# Tuning a nanobody against a prolyl isomerase

A tryptophan sits in the pocket of this target, a peptidyl-prolyl cis-trans isomerase, surrounded by tyrosines, phenylalanines and aliphatic side chains. The binder is a nanobody. Every structure and binding effect here is a prediction and may be mistaken.

Target: MGKKEYMQANKDWLAEKAKEEGVQALPKGIYYKVLASGANDGKHPTPRSIVTAHYTGWTINGKKFDSSRGGAPAAFRLSDLIEGWIIAMQQMCVGDKWEIYLPAEMGYGKFSQPGIPGGSTLIFEIELLGIA

Starting nanobody: DVQLQESGGGSVQAGGSLTLSCTASGLINGIGAMGWYRQAPGKERELIATILTDGTTDYKDSVQGRFIITRDNTGDNTKSTVTLQMNRLKPEDTAVYYCNTRNRPRKVDTWGQGTRVTVSS

Folding the sequences together gives this model.
Amino acid sequence: MGKKEYMQANKDWLAEKAKEEGVQALPKGIYYKVLASGANDGKHPTPRSIVTAHYTGWTINGKKFDSSRGGAPAAFRLSDLIEGWIIAMQQMCVGDKWEIYLPAEMGYGKFSQPGIPGGSTLIFEIELLGIA
Amino acid sequence: DVQLQESGGGSVQAGGSLTLSCTASGLINGIGAMGWYRQAPGKERELIATILTDGTTDYKDSVQGRFIITRDNTGDNTKSTVTLQMNRLKPEDTAVYYCNTRNRPRKVDTWGQGTRVTVSS
């Protein structure tokens, strides 16, 4: 599959995902589905927050490119993350488990990364475990 | 942040073996994908092996079958050690070898300082 065809397939995949029951929209073409709700206490990360989370990431063909599962949770400062995570996590509370769907522009863009071809829509399962 | 410590570099004759080790540690941090890159004199740094937390591996063709990456995740205090067993070494394997870790969703990777491997003909 050529690069242009791959990029279009990723856009099409996301458009179809956006129509699925339970899938909700965020700004900038991001979508999510709540898998489990946590505290629901109105306390959310900010861009300066350090969070702890478990996550797994896939491309649209189901290939896993990274995961914290199998080890301890990861700690992140939100401002160091790709924009789709920054936007999505500011809407999560501790204990939430979401599946998020990011257009390439909210992920790694058009340039390839190990395990993530350029133009990939990214699927993440995120479990927010703490806000420091 | 995550801190990386590489070891195991050195000099060896062609046909020999070396084992590189890299320990990644954070304060409370789980370590994501880890890998080894190398940079030969005058060349670009290249990814040669990757291992995920679940043990899934991927190798560059030039090292497939000769190099073996393995990983041991220890405890809940966020230490992970990756090992690169390098067999049947060739002079073209001469390079500085860098340990790398990444968490995707981060924008940038974490790099070790490198360990030199020299393979004499």

Numbering is sequential along each chain, with no antibody scheme. At the start, the binder's CDR3 places P105 against the target's W85, with R104 and R106 on either side. Each round mutates the parent, the best design so far.

## CDR3 in the pocket

Round 1 combines A33P and R104Y, and predicted affinity stands above the parent's. In CDR1, proline trades a backbone hydrogen bond to the target's D66 for packing. Y104 keeps arginine's packing on the target's F65, D66, Y108 and I116, lies against Q113, and hydrogen-bonds to the backbone of P114. A ring with a polar tip plausibly suits this greasy wall, but the pose shifts and neither mutation is tested alone. Both carry forward.

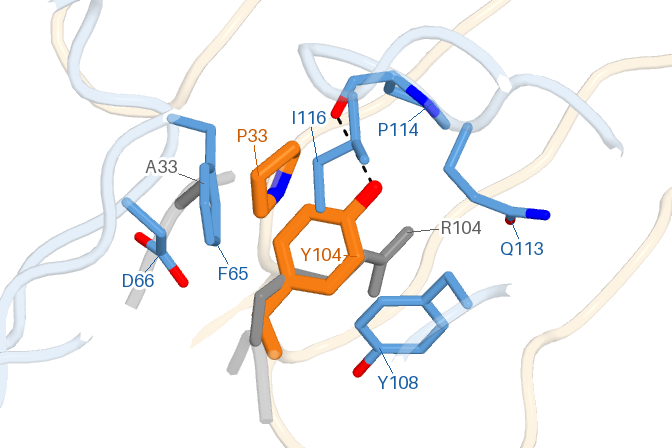
R104Y and A33P near the target's F65, D66, Y108 and P114, with old side chains gray, new ones orange and target residues blue. Here and below, any dashes link polar atoms that lie close in one sampled model; the discussion ignores those that don't recur across predictions.

Round 2 tries T50V and P105Y, and the variant's predicted affinity is far lower. The model cannot place it reliably. In the parent, CDR2's T50 rests on the target's P114, while P105 nestles among Y55, F76, L81, I82, W85 and F124. Tyrosine may be too large for that pocket, though T50V could also contribute.

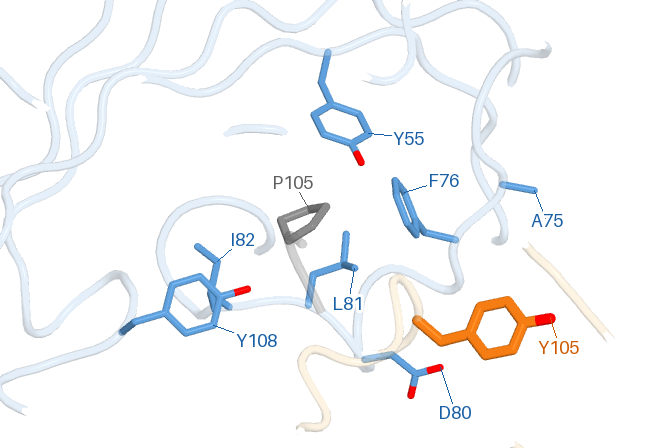
P105Y laid onto the parent's pose, among the target's Y55, F76, L81 and I82.

Round 3 brings G35W and R102Y, and the binding outlook is strongly negative. The binder's G35 only grazes the target's P114, whereas both new rings press on it. Y102 keeps arginine's hydrogen bond to the target's Q113 but gives up packing on Y108. The pose moves, perhaps because the added bulk crowds this loop.

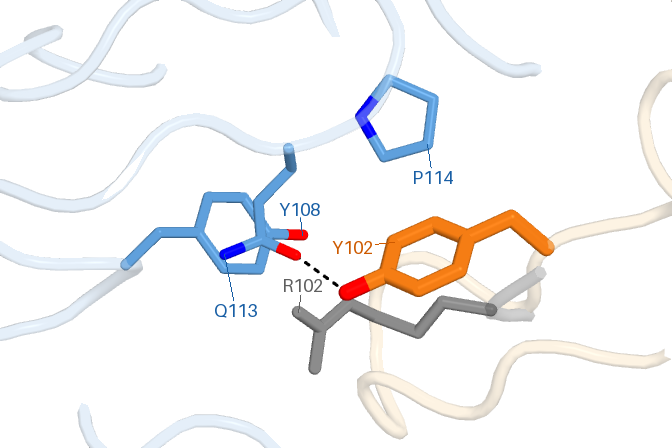
R102Y beside the target's Y108, Q113 and P114.

Round 4 makes P33I, N103Q and Y104R, and modelled affinity falls below the parent's. I33 packs on the target's D66 as proline does, and Q103 gains contact with F76. Arginine at 104 loses the hydrogen bond to the target's P114 backbone, and the pose shifts. This fits a preference for tyrosine without isolating it.

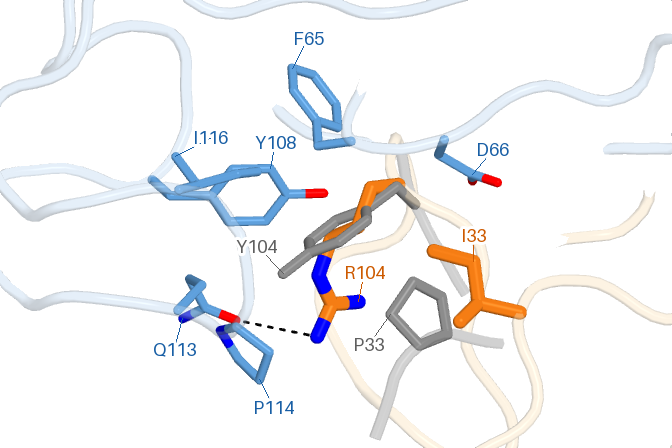
Y104R and P33I near the target's F65, D66, Q113 and P114.

## The two sides of the pocket

Round 5 introduces L52F, R106Y and D109P, giving lower predicted affinity. In CDR2, F52 turns a glancing contact into packing on the target's G115. Y106 extends arginine's contact with the target's F76 to D80 and L81, while P109 loses a faint touch on Q113. The contacts, mostly gains, do not explain the decline.

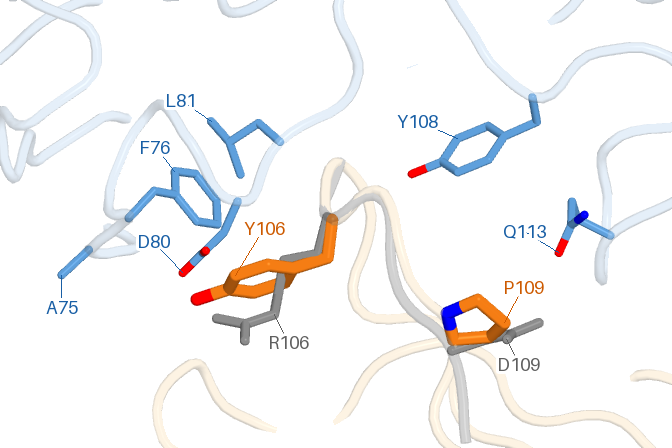
R106Y and D109P with the target's F76, D80, L81 and Q113.

Round 6 pairs P33N with M34K, and the outlook for binding is decidedly poor. N33 adds hydrogen bonds to the target's D66 and the F65 backbone, while K34 loses methionine's slight contact with P114. Position 34 usually points into a nanobody's core, where a charge could cost more than those bonds repay.

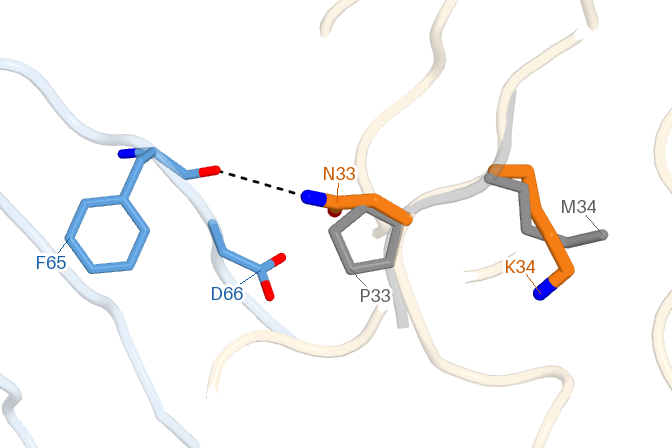
P33N and M34K near the target's F65 and D66, with the parent laid onto the new pose.

Round 7 makes P33A, R106F and V108K, and predicted affinity rises above the parent's. The restored alanine gives up packing on the target's D66, and binder position 108 has no lasting contact before or after. F106 covers the target's F76, D80 and L81, adding the last two to arginine's reach. Meanwhile, the binder's framework residues Y37 and W111 meet the target's F111.

Phenylalanine seems suited to the largely nonpolar patch. However, tyrosine makes the same contacts in round 5 and that variant declines, so accompanying mutations or the hydroxyl may matter. All three mutations carry forward.

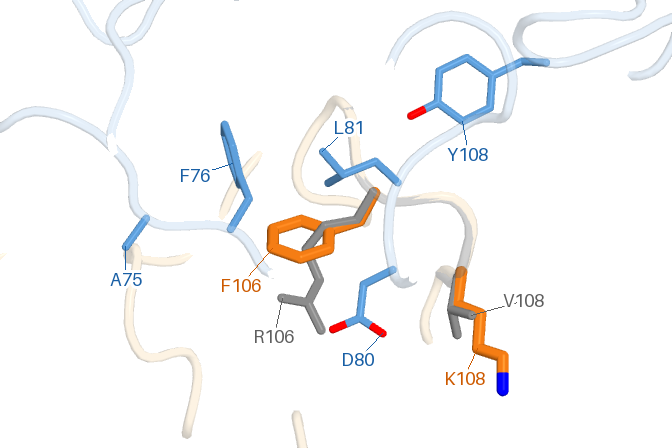
R106F and V108K, with the target's F76, D80, L81 and Y108.

Round 8 tests A33F and Y104S, and computed affinity is much lower. F33 packs on the target's P114, which alanine only brushes. Serine hydrogen-bonds to the target's D66 but abandons tyrosine's packing on Y108, Q113 and I116, and the pose shifts. New polar bonds probably cannot replace the space a ring fills.

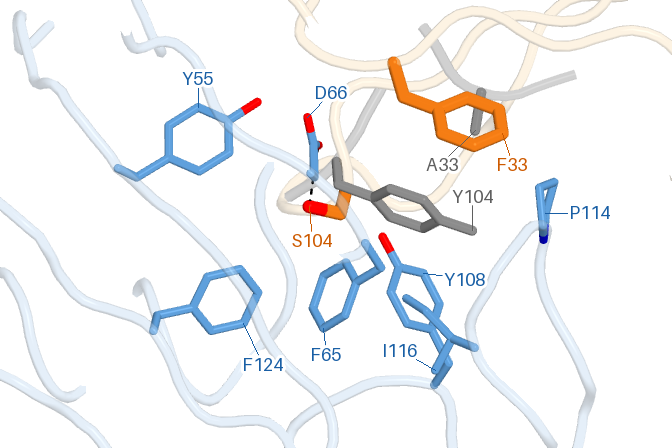
Y104S and A33F near the target's F65, D66, Y108, P114 and I116.

Round 9 combines T50E and F106H, with a strongly negative binding outlook. Glutamate loosens threonine's packing on the target's P114 and brings a charge near nonpolar surface. Histidine keeps the target's F76 and L81 but loses D80. As the pose moves, the binder's Y37 leaves the target's F111. Either increase in polarity could be responsible.

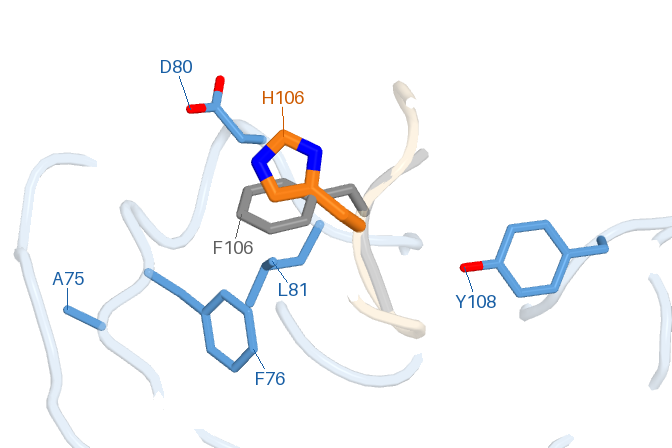
F106H beside the target's F76, D80 and L81.

## The edge of the interface

Round 10 makes I28P and N103S, and affinity is predicted to exceed the parent's. Neither position holds a steady target contact before or after, although the binder's T53 gains a hydrogen bond to the target's D66. The mutations may help shape CDR1 and CDR3, but direct contacts offer no explanation. Both carry forward.

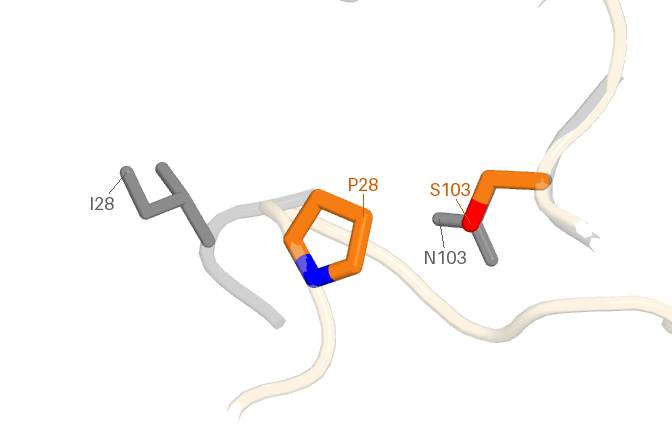
I28P and N103S, with no target residue close enough to be drawn.

## CDR3 side chains and their neighbours

Round 11 tries Y104L and F106L, and predicted affinity is far lower. L104 retains much of tyrosine's packing but loses the target's Q113 and the hydrogen bond to P114. L106 keeps the target's F76 and D80 but no longer reaches L81. Being hydrophobic appears insufficient for this pair; reach and shape probably count too.

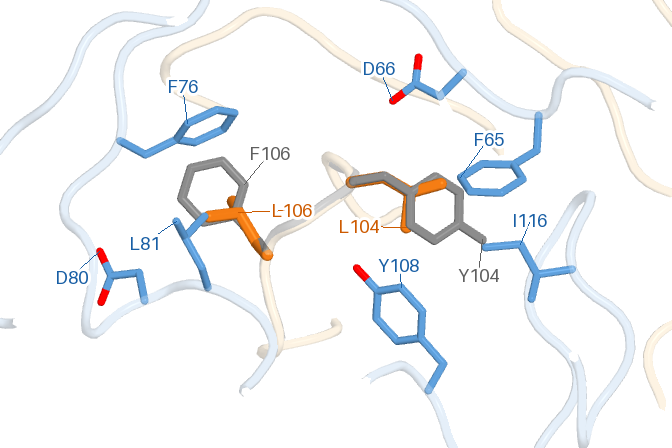
Y104L and F106L among the target's F65, F76, L81, Y108 and I116.

Round 12 brings P28I and F106A, and the binding outlook is very unfavorable. Unlike proline, I28 packs on the target's I50, F76 and R77 in a shifted pose. Alanine loses all of phenylalanine's packing, keeping only the backbone hydrogen bond to the target's Y108. The CDR1 gains apparently do not make up for the missing ring.

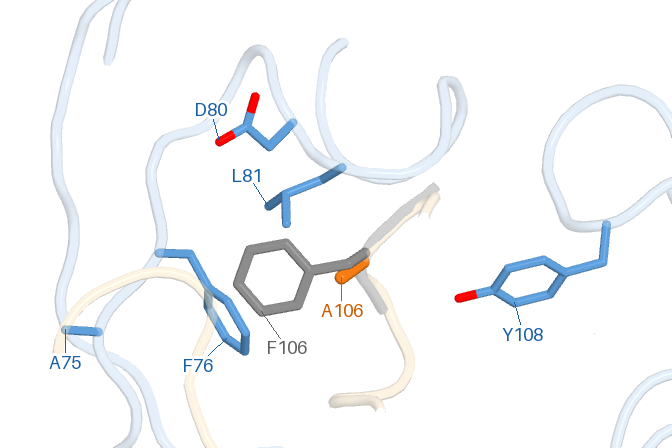
F106A beside the target's F76, D80, L81 and Y108.

Round 13 pairs R102Y with F106A, and modelled affinity stands well below the parent's. Y102 merely skims the target's P114, giving up arginine's contacts with Y108 and Q113. A106 touches the target's F76 but loses D80, L81 and the bond to Y108. The pose again shifts. Each mutation has now appeared in two steep declines, though never alone.

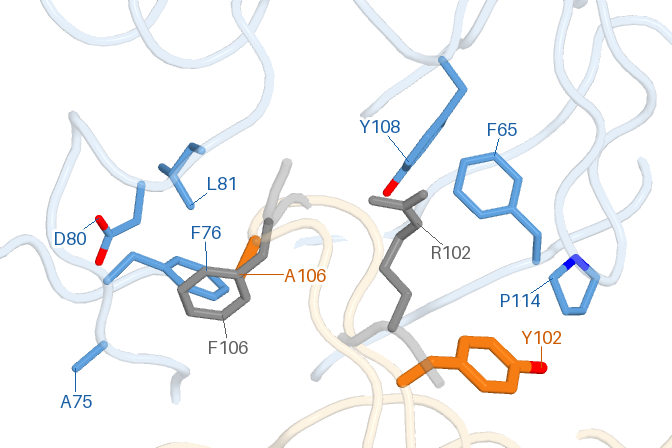
F106A and R102Y near the target's F76, L81, Y108 and P114.

Round 14 introduces G35N and K107L, giving much lower predicted affinity. N35 presses on the target's P114, as tryptophan does in round 3, and the pose moves. Leucine keeps lysine's backbone bond with the target's D80 and packing on I82, but loses packing on D80 and L81 and the hydrogen bond to the S79 backbone. Lysine's long chain and charged tip plausibly suit this rim better.

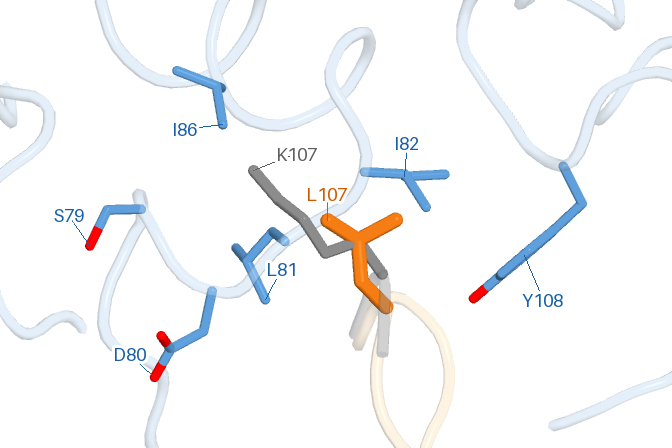
K107L beside the target's S79, D80, L81 and I82.

Round 15 makes Y104F and F106L, and the binding outlook is negative. F104 keeps most of tyrosine's packing but loses the target's Q113 and, lacking a hydroxyl, the bond to P114. L106 again falls short of the target's L81. This variant differs from round 11 only at position 104 and declines less, which suggests that a ring serves better there than leucine.

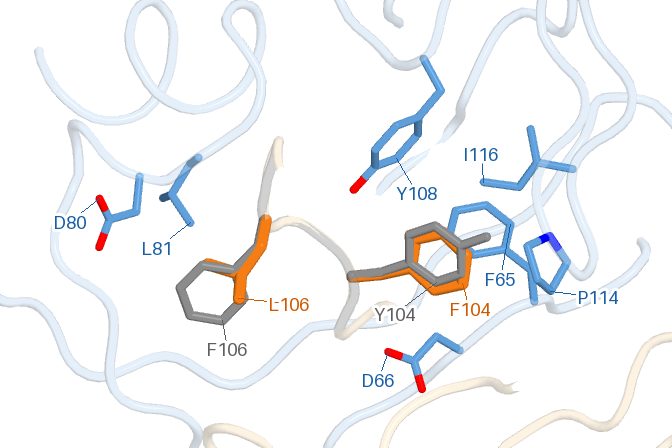
Y104F and F106L among the target's F65, L81, Y108, P114 and I116.

## The whole interface

The best design overall comes from round 10. It carries I28P, N103S, R104Y, R106F and V108K, with position 33 back at alanine. Its interface is confidently modelled, and it is predicted to bind far better than the start.

Final nanobody: DVQLQESGGGSVQAGGSLTLSCTASGLPNGIGAMGWYRQAPGKERELIATILTDGTTDYKDSVQGRFIITRDNTGDNTKSTVTLQMNRLKPEDTAVYYCNTRSYPFKKDTWGQGTRVTVSS

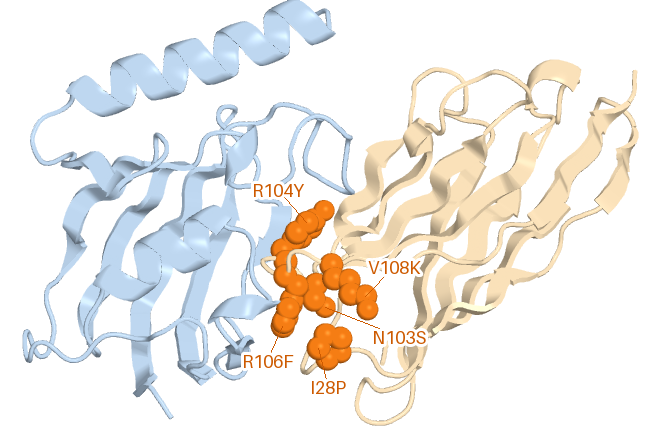
The final complex, with the target pale blue, the binder pale orange and side chains that differ from the start as orange spheres.

The predictions favor a CDR3 that seats a compact proline at 105 against the target's W85, with an aromatic residue on each side. At binder position 104 they favor tyrosine, which lines the target's F65, Y108 and I116 and hydrogen-bonds to the P114 backbone. At 106 they favor phenylalanine, spanning the target's F76, D80 and L81.

Long, basic side chains flank this core, with the binder's R102 reaching the target's Y108 and Q113, and its K107 lying along S79 to I82. The binder's T50, L52 and T53 add support at the target's P114, F65 and D66, and its framework Y37 and W111 rest on the target's F111.

The predictions disfavor variants that shrink either aromatic residue, enlarge binder positions 35 or 105, replace R102 or K107, or put charge at 34 or 50. Since every round changes several residues, these preferences are inferences from combinations.